The target is a TraR/DksA family transcriptional regulator from Sulfurimonas sp.

Target sequence: MQDENLQYFKEKLENLKSEVEGGIASLKERTKPVSPDVSLGRLTRQEAMQEQNMSLENLRQAEIRLKKINSALNRIHNKTFGECIDCGDDIAKERLEIMPENGLCIECASVKR

Starting binder sequence: SNEVRRIVEMRQEAEELIDEILIKIDKEAEEGGSEEEKKEKIKKLKELAKQLLQLLFQGSPKIIKEKLKEIFEKLKALQ

Backbone model:
């Protein structure tokens, strides 16, 4: 991939990284214990547990995305960005434009589903 | 746990739709038709894919469900 295109995707991924890191910080703040002065019955405790479980899943997904972003930045540094990590074929430009952190071509991504 | 399973499934559906949109963009670029019609349809497909990407990080199952329905209807209208 040409250096001009690598610089473009590097900047795109760095901006995305900053956004995702901010979202992770916000999710961690929301998973902290809330005030204990709320009287909790059995039903409200179940609702609080569901909300915590949802926030933990959202945090897990955001951390997975951050890992993919960092891996894509490493592929830019190593000059392998744009190649499918499973099969080595080129990843379509439109796929990289929409989801630059994705390391799989569309065929390999479909098998992984 | 049922709510977590639902949000995971809806995010997976959003990912599948993104991939289908990428395939449609490739096909639209290759098929005949006026350049203006191709550009407009590809622009709309890209916008739908960007909206689907935003759903991967939406924490509300209700909002994800509503947006998926809206996006799916718009995608069908472009076929």
């Amino acid at each position: 991939m040409q250096d001009e295109n690598l610089q473009y995707f590097k900047e795109k991924l760095e901006n995305l990284k900053s956004e995702v890191e901010g979202g992770i910080a916000s999710l961690k703040e929301r998973t902290k214990p809330v005030s204990p002065d709320v009287s909790l019955g059995r039903l409200t405790r179940q609702e609080a547990m569901q909300e915590q479980n949802m926030s933990l899943e959202n945090l897990r997904q955001a951390e997975i995305r951050l890992k993919k972003i960092n891996s894509a930045l490493n592929r830019i540094h190593n000059k392998t960005f744009g190649e499918c990590i499973d099969c080595g074929d080129d990843i379509a430009k439109e796929r990289l434009e929409i989801m630059p952190e994705n390391g799989l071509c569309i065929e390999c991504a479909s098998v992984k589903r | 746990s049922n709510e977590v399973r639902r949000i995971v499934e809806m995010r997976q559906e959003a990912e599948e739709l993104i991939d289908e949109i990428l395939i449609k963009i490739d096909k639209e670029a290759e098929e005949g038709g006026s350049e203006e019609e191709k550009k407009e349809k590809i622009k709309k497909l890209k916008e739908l894919a960007k909206q689907l990407l935003q759903l991967l990080f939406q924490g509300s199952p209700k909002i994800i469900k509503e947006k998926l329905k809206e996006i799916f209807e718009k995608l069908k209208a472009l076929q």

All structures and binding changes described here are computational predictions, and none is an experimental observation.

The first mutant, I18D, is predicted to diminish binding. Ile18, on the binder's first helix, only grazes target Met99, but with aspartate there the model cannot place the binder reliably. So light a contact hardly explains this, though a charge in place of a hydrophobic side chain may unsettle the helix or its surroundings. The starting design remains the current lead.

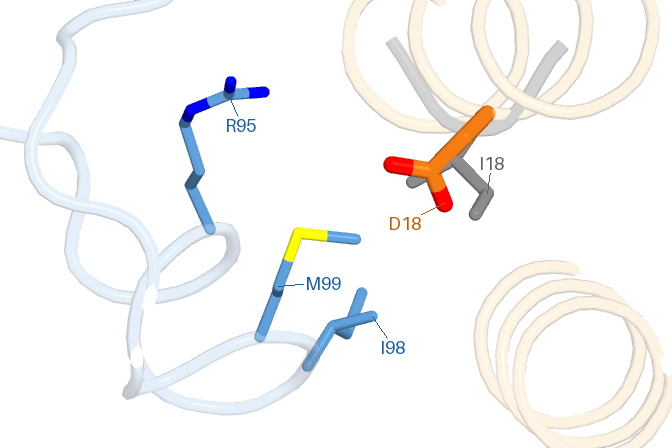
I18D laid onto the earlier design's pose near target Arg95, Ile98 and Met99, with the old side chain gray, the new one orange and target residues blue. Dashes in these pictures mark polar contacts in a single prediction; only those that persist from model to model count as bonds in the text.

Combining I7L and A29K, both on helix 1, gives a large predicted gain. Ile7 rests against target Met54, and leucine keeps that contact while also reaching target Glu57. Ala29 has no lasting partner, whereas the longer, positive lysine lies along target Glu94 and forms a salt bridge with it. Either substitution could contribute, and this mutant does not separate them. Both are carried forward in the new lead.

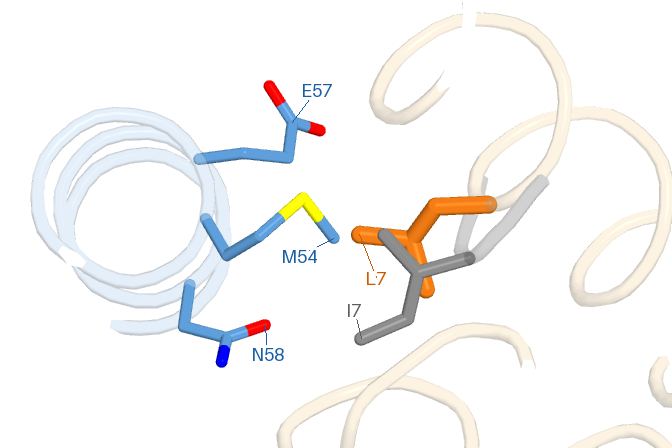
I7L beside target Met54, Glu57 and Asn58.

With E15D, predicted binding is essentially unchanged. Glu15 on helix 1 forms a salt bridge with Arg113 at the target's C-terminus, and so does aspartate. A flexible arginine can probably adjust to the shorter acid. The current lead keeps Glu15.

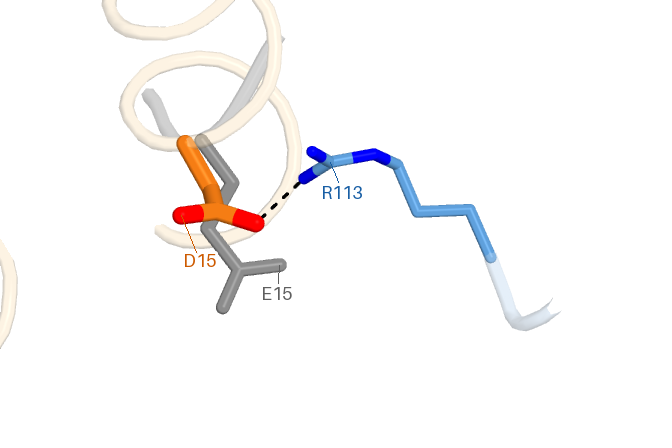
E15D beside target Arg113.

The pair E3S and L7F is computed to be strongly unfavorable. Near the start of helix 1, Glu3 and its serine replacement both just brush target Gln50 and Met54. Phe7 retains the leucine's contacts with target Met54 and Glu57 and adds Asn58. Elsewhere, binder Arg11 gains target Gln61 and binder Ile18 settles against Met99, while binder Val4 loses Glu57 and binder Asp19 loses Ile106. The bulky ring may shift the whole helix, although the serine cannot be ruled out as a cause. Neither substitution is kept.

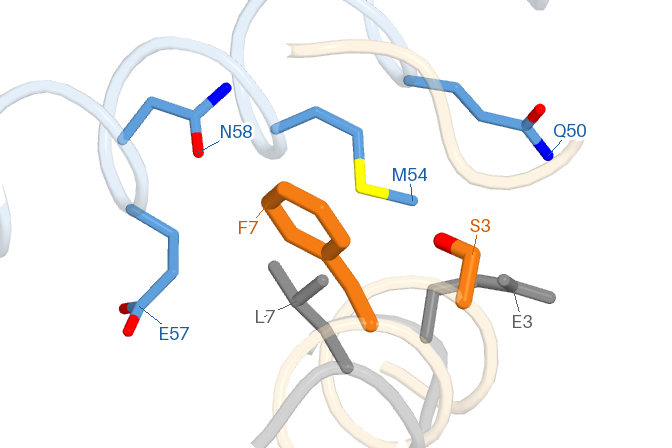
L7F and E3S with target Gln50, Met54, Glu57 and Asn58.

Introducing L22H with F57Y makes the modelled interaction much weaker. Leu22 on helix 1 lies against target Glu94 and Arg95, while histidine keeps Arg95 and trades Glu94 for Ile98. On helix 2, tyrosine meets target Gln61 and Arg65 just as Phe57 does. A polar ring at 22 may be a poor match for the carbon-rich stems of these target side chains, but the added hydroxyl at 57 could also carry a cost. The current lead stands.

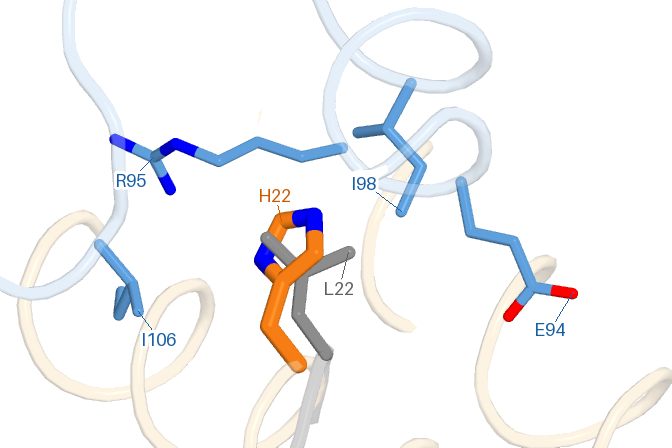
L22H among target Glu94, Arg95, Ile98 and Ile106.

The Q58E mutant ranks worse. Position 58 is in the binder's loop after helix 2, and neither glutamine nor glutamate stays in contact with the target. The only difference noted is that binder Lys46 comes to rest against target Glu94, so the contacts leave the result unexplained. Gln58 stays.

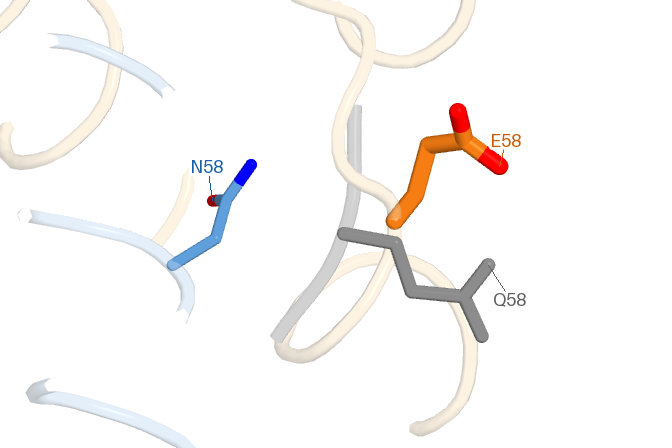
Q58E near target Asn58.

Together, V4A and K29Y bring a large predicted loss. In the current lead, Val4 touches target Glu57 at one end of helix 1, and Lys29 pairs with target Glu94 at the other. The mutant has no dependable docked position, so its contacts cannot be read. Alanine offers less surface and tyrosine has no positive charge, which may loosen both ends at once. The pair is discarded.

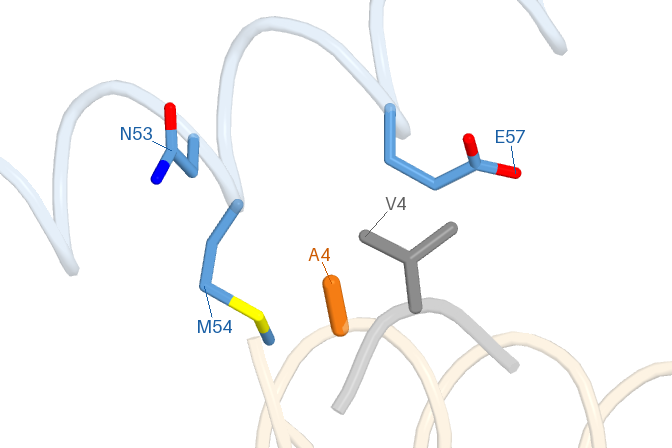
V4A near target Asn53, Met54 and Glu57.

On its own, K29W is predicted to diminish binding sharply. Lysine provides both side-by-side contact and a salt bridge to target Glu94, whereas tryptophan only skims that residue. This single substitution suggests that position 29 benefits from a flexible, positive side chain, for which aromatic bulk is no replacement. The tyrosine result fits that reading too. Lys29 is retained.

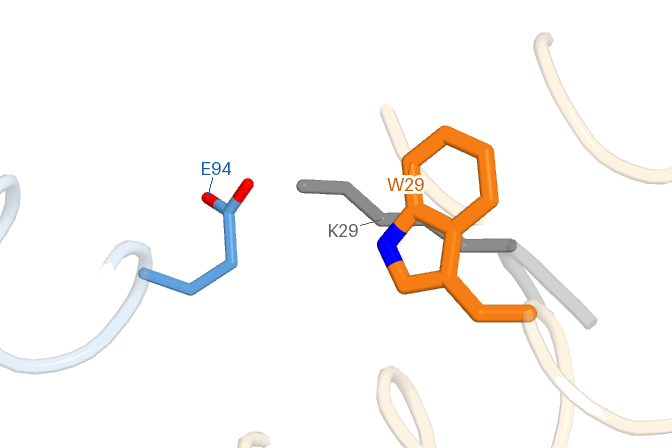
K29W beside target Glu94.

D26I is computed to be favorable. Asp26 on helix 1 has no consistent target contact in the current lead, and in the starting design its negative charge sits close to that of target Glu94. Isoleucine removes the charge and leans against the glutamate. The likely benefit is less repulsion and more nonpolar contact, enough to outweigh the loss of a salt bridge between binder Lys46 and Glu94. This mutant becomes the current lead.

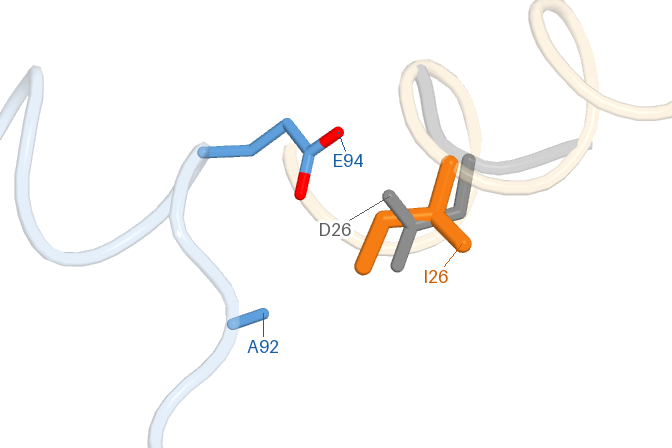
D26I with target Ala92 and Glu94.

E3Q makes no appreciable difference to the modelled interaction. Binder Glu3 now rests against target Met54, and glutamine, which is nearly the same shape, does likewise. The charge seems unimportant to this contact, and Glu3 stays.

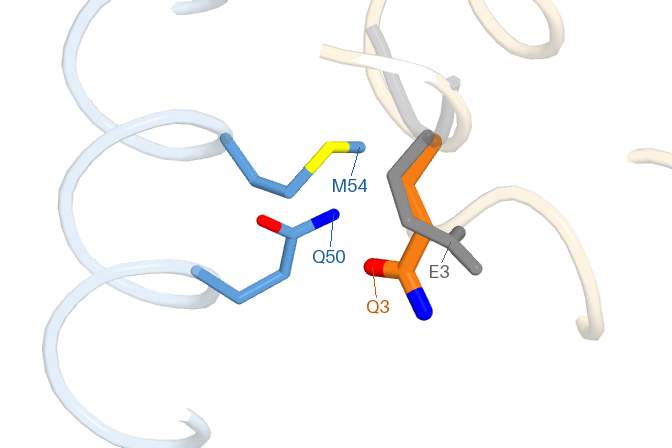
E3Q near target Gln50 and Met54.

The double mutant L22V and F57N ranks about level with the current lead. Valine preserves the leucine's contacts with target Glu94, Arg95 and Ile106. Asparagine gives up the phenylalanine's hold on target Gln61 and only brushes Arg65. Meanwhile, contact with target Glu57 passes from binder Leu7 to Val8. The two substitutions may each be neutral, or their effects may cancel. The pair is not adopted.

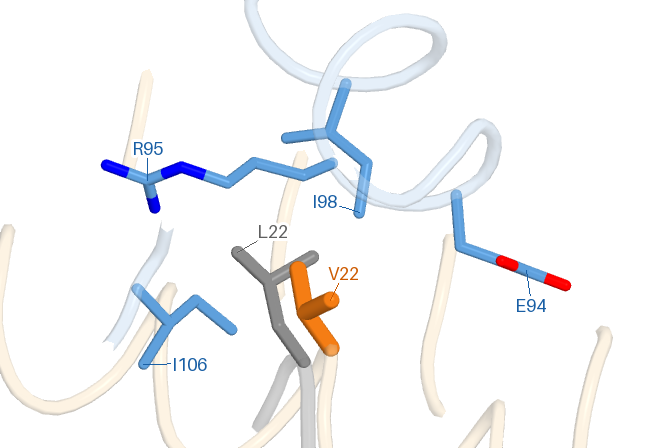
L22V surrounded by target Glu94, Arg95, Ile98 and Ile106.

Taken alone, F57N gives a predicted loss. Again the binder loses target Gln61, keeps only a faint touch on Arg65, and meets Glu57 with Val8 in place of Leu7. A small amide probably cannot cover the long glutamine and arginine side chains as a flat ring does. By inference, valine at 22 offsets this cost in the double mutant. The current lead keeps Phe57.

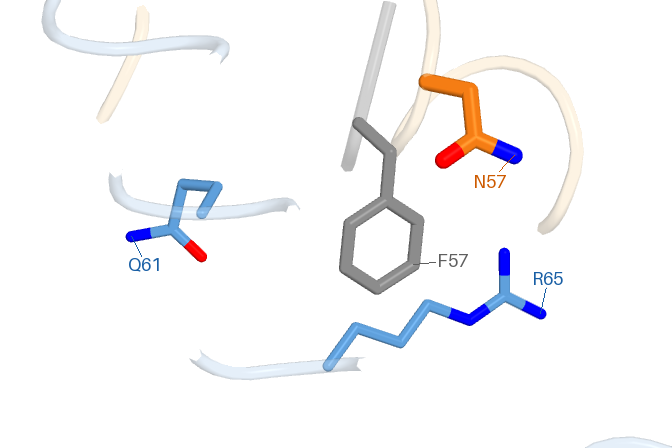
F57N facing target Gln61 and Arg65.

With E28V, the modelled interaction gets weaker. Neither residue at this helix 1 position engages the target, yet binder Leu7 loses target Glu57, and binder Ile26 and Lys29 no longer lie snugly against Glu94. Valine is a poorer helix former than glutamate, so it may disturb the backbone that presents these side chains. Glu28 remains.

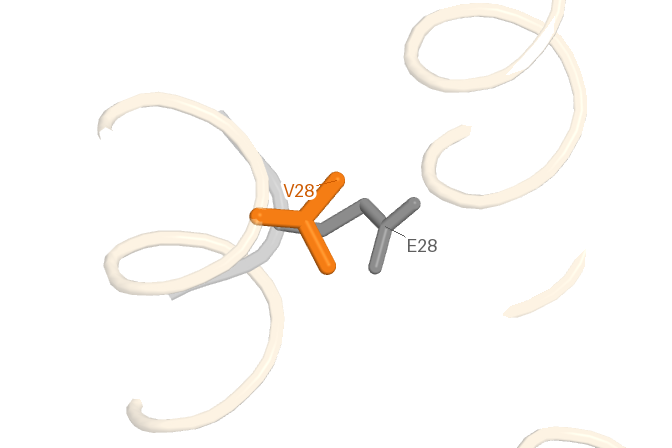
E28V, with no target residue close enough to be drawn.

L56V is computed to be roughly neutral. Leu56 on helix 2 has only a glancing contact with target Gln61, which the shorter valine gives up. Binder Val8 gains target Glu57, while binder Ile26 loses Glu94 and binder Ala49 loses Ile98. These shifts appear to be minor or to balance out, and the current lead is unchanged.

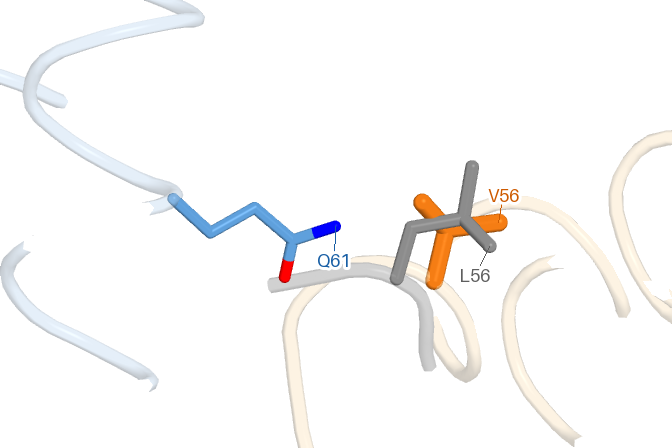
L56V near target Gln61.

Substituting F57S is predicted to diminish binding. Serine maintains neither of the ring's contacts with target Gln61 and Arg65. Binder Leu7 also loses target Glu57 and binder Ala49 loses Ile98, while binder Val8 picks up Glu57 and binder Glu15 forms a salt bridge with Arg113. As with asparagine, a small polar residue seems to leave this patch uncovered. Phe57 stays.

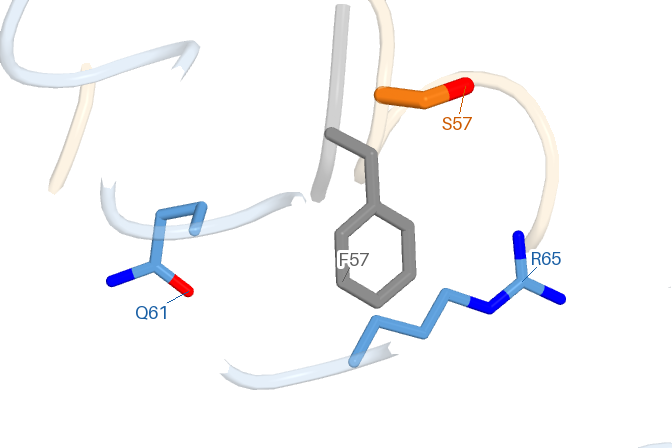
F57S opposite target Gln61 and Arg65.

Pairing E15S with L53A leaves predicted binding about where it was. Glu15 lies against target Arg113 in the current lead, and serine hydrogen-bonds to it instead. On helix 2, Leu53 touches target Ile98 and Met99, while alanine keeps only Met99. Binder Leu56 also comes into contact with Met99, perhaps making up for the smaller neighbor, and binder Ile26 loses Glu94. Both positions look tolerant, although opposing effects could be hidden. Neither substitution is carried forward.

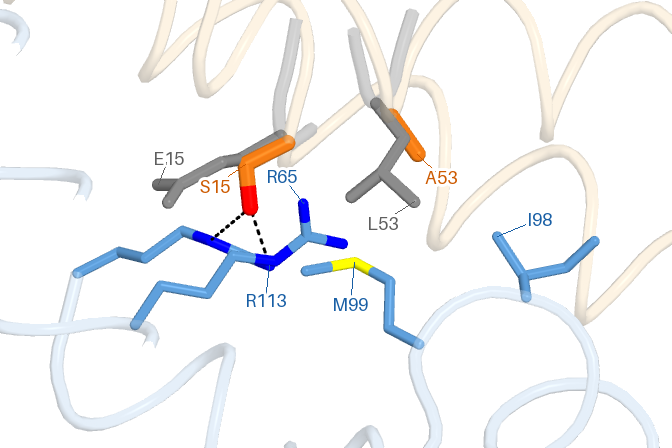
L53A and E15S with target Arg65, Ile98, Met99 and Arg113.

As a single substitution, L22V is predicted to boost binding. Valine meets the same target residues as leucine, namely Glu94, Arg95 and Ile106, and binder Leu53 loses target Ile98. These contacts do not account for the gain, though a more compact side chain may let helix 1 seat more comfortably. The result agrees with the earlier inference that Val22 compensates for Asn57. This mutant becomes the current lead.

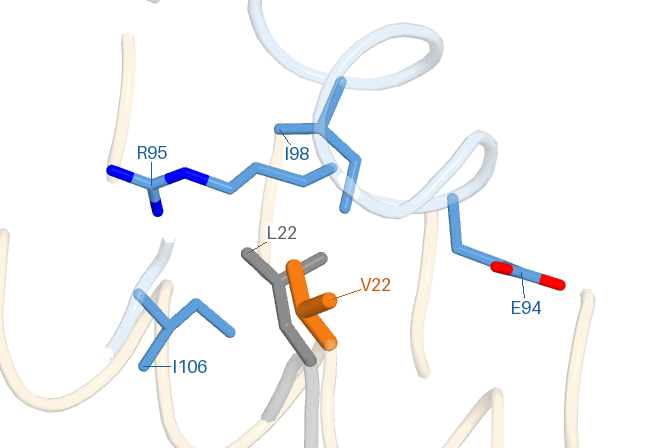
L22V with target Glu94, Arg95, Ile98 and Ile106.

That lead is the best design overall. It carries I7L, L22V, D26I and A29K, ranks far better than the starting binder, and has a confidently predicted interface.

Final binder sequence: SNEVRRLVEMRQEAEELIDEIVIKIIKEKEEGGSEEEKKEKIKKLKELAKQLLQLLFQGSPKIIKEKLKEIFEKLKALQ

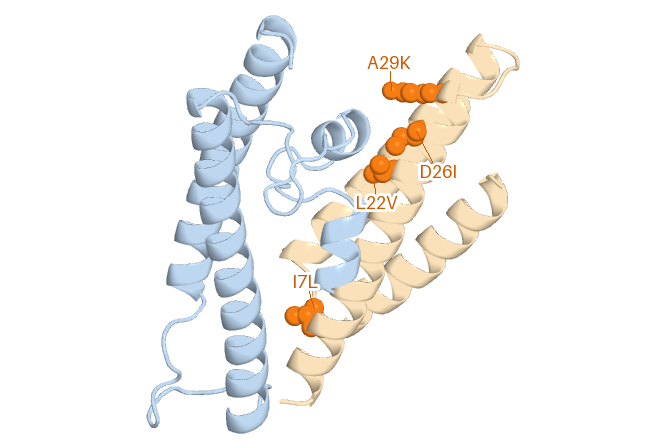
The whole final complex, with the target pale blue, the binder pale orange and side chains that differ from the start as orange spheres.

For this target, the predictions favor a long first helix that spans separate patches. At one end, aliphatic binder residues meet the target's helix, Val4 against Asn53 and Glu57 and Leu7 against Met54 and Glu57, while binder Arg11 hydrogen-bonds to Asn58. In the middle, acidic side chains complement the target's arginines: binder Asp19 bridges to Arg95 and Arg113, and binder Glu15 and Glu16 also engage Arg113. Asp19 and Arg11 are never varied, so their importance is inferred from contacts alone.

Further along, the predictions favor a compact valine at binder position 22, which joins Ile23 against target Ile106. Around target Glu94, they favor nonpolar contact from binder Val22, Ile25 and Ile26, together with the positive charge of Lys29. The remaining helices add binder Ala49 against target Ile98, Leu53 against Met99 and Pro61 against Met54, with the ring of Phe57 covering target Gln61, Arg65 and Met99. Binder positions 3, 15, 53 and 56 appear to allow some variation.

The predictions disfavor an acid at binder position 18 or 26, tryptophan at 29, and small polar residues at 57. Phenylalanine at 7, histidine at 22, tyrosine at 29 or 57, serine at 3 and alanine at 4 are suspect, but each appears only alongside another substitution. Positions away from direct contact also need care, since valine at 28 and glutamate at 58 are both computed to be unfavorable.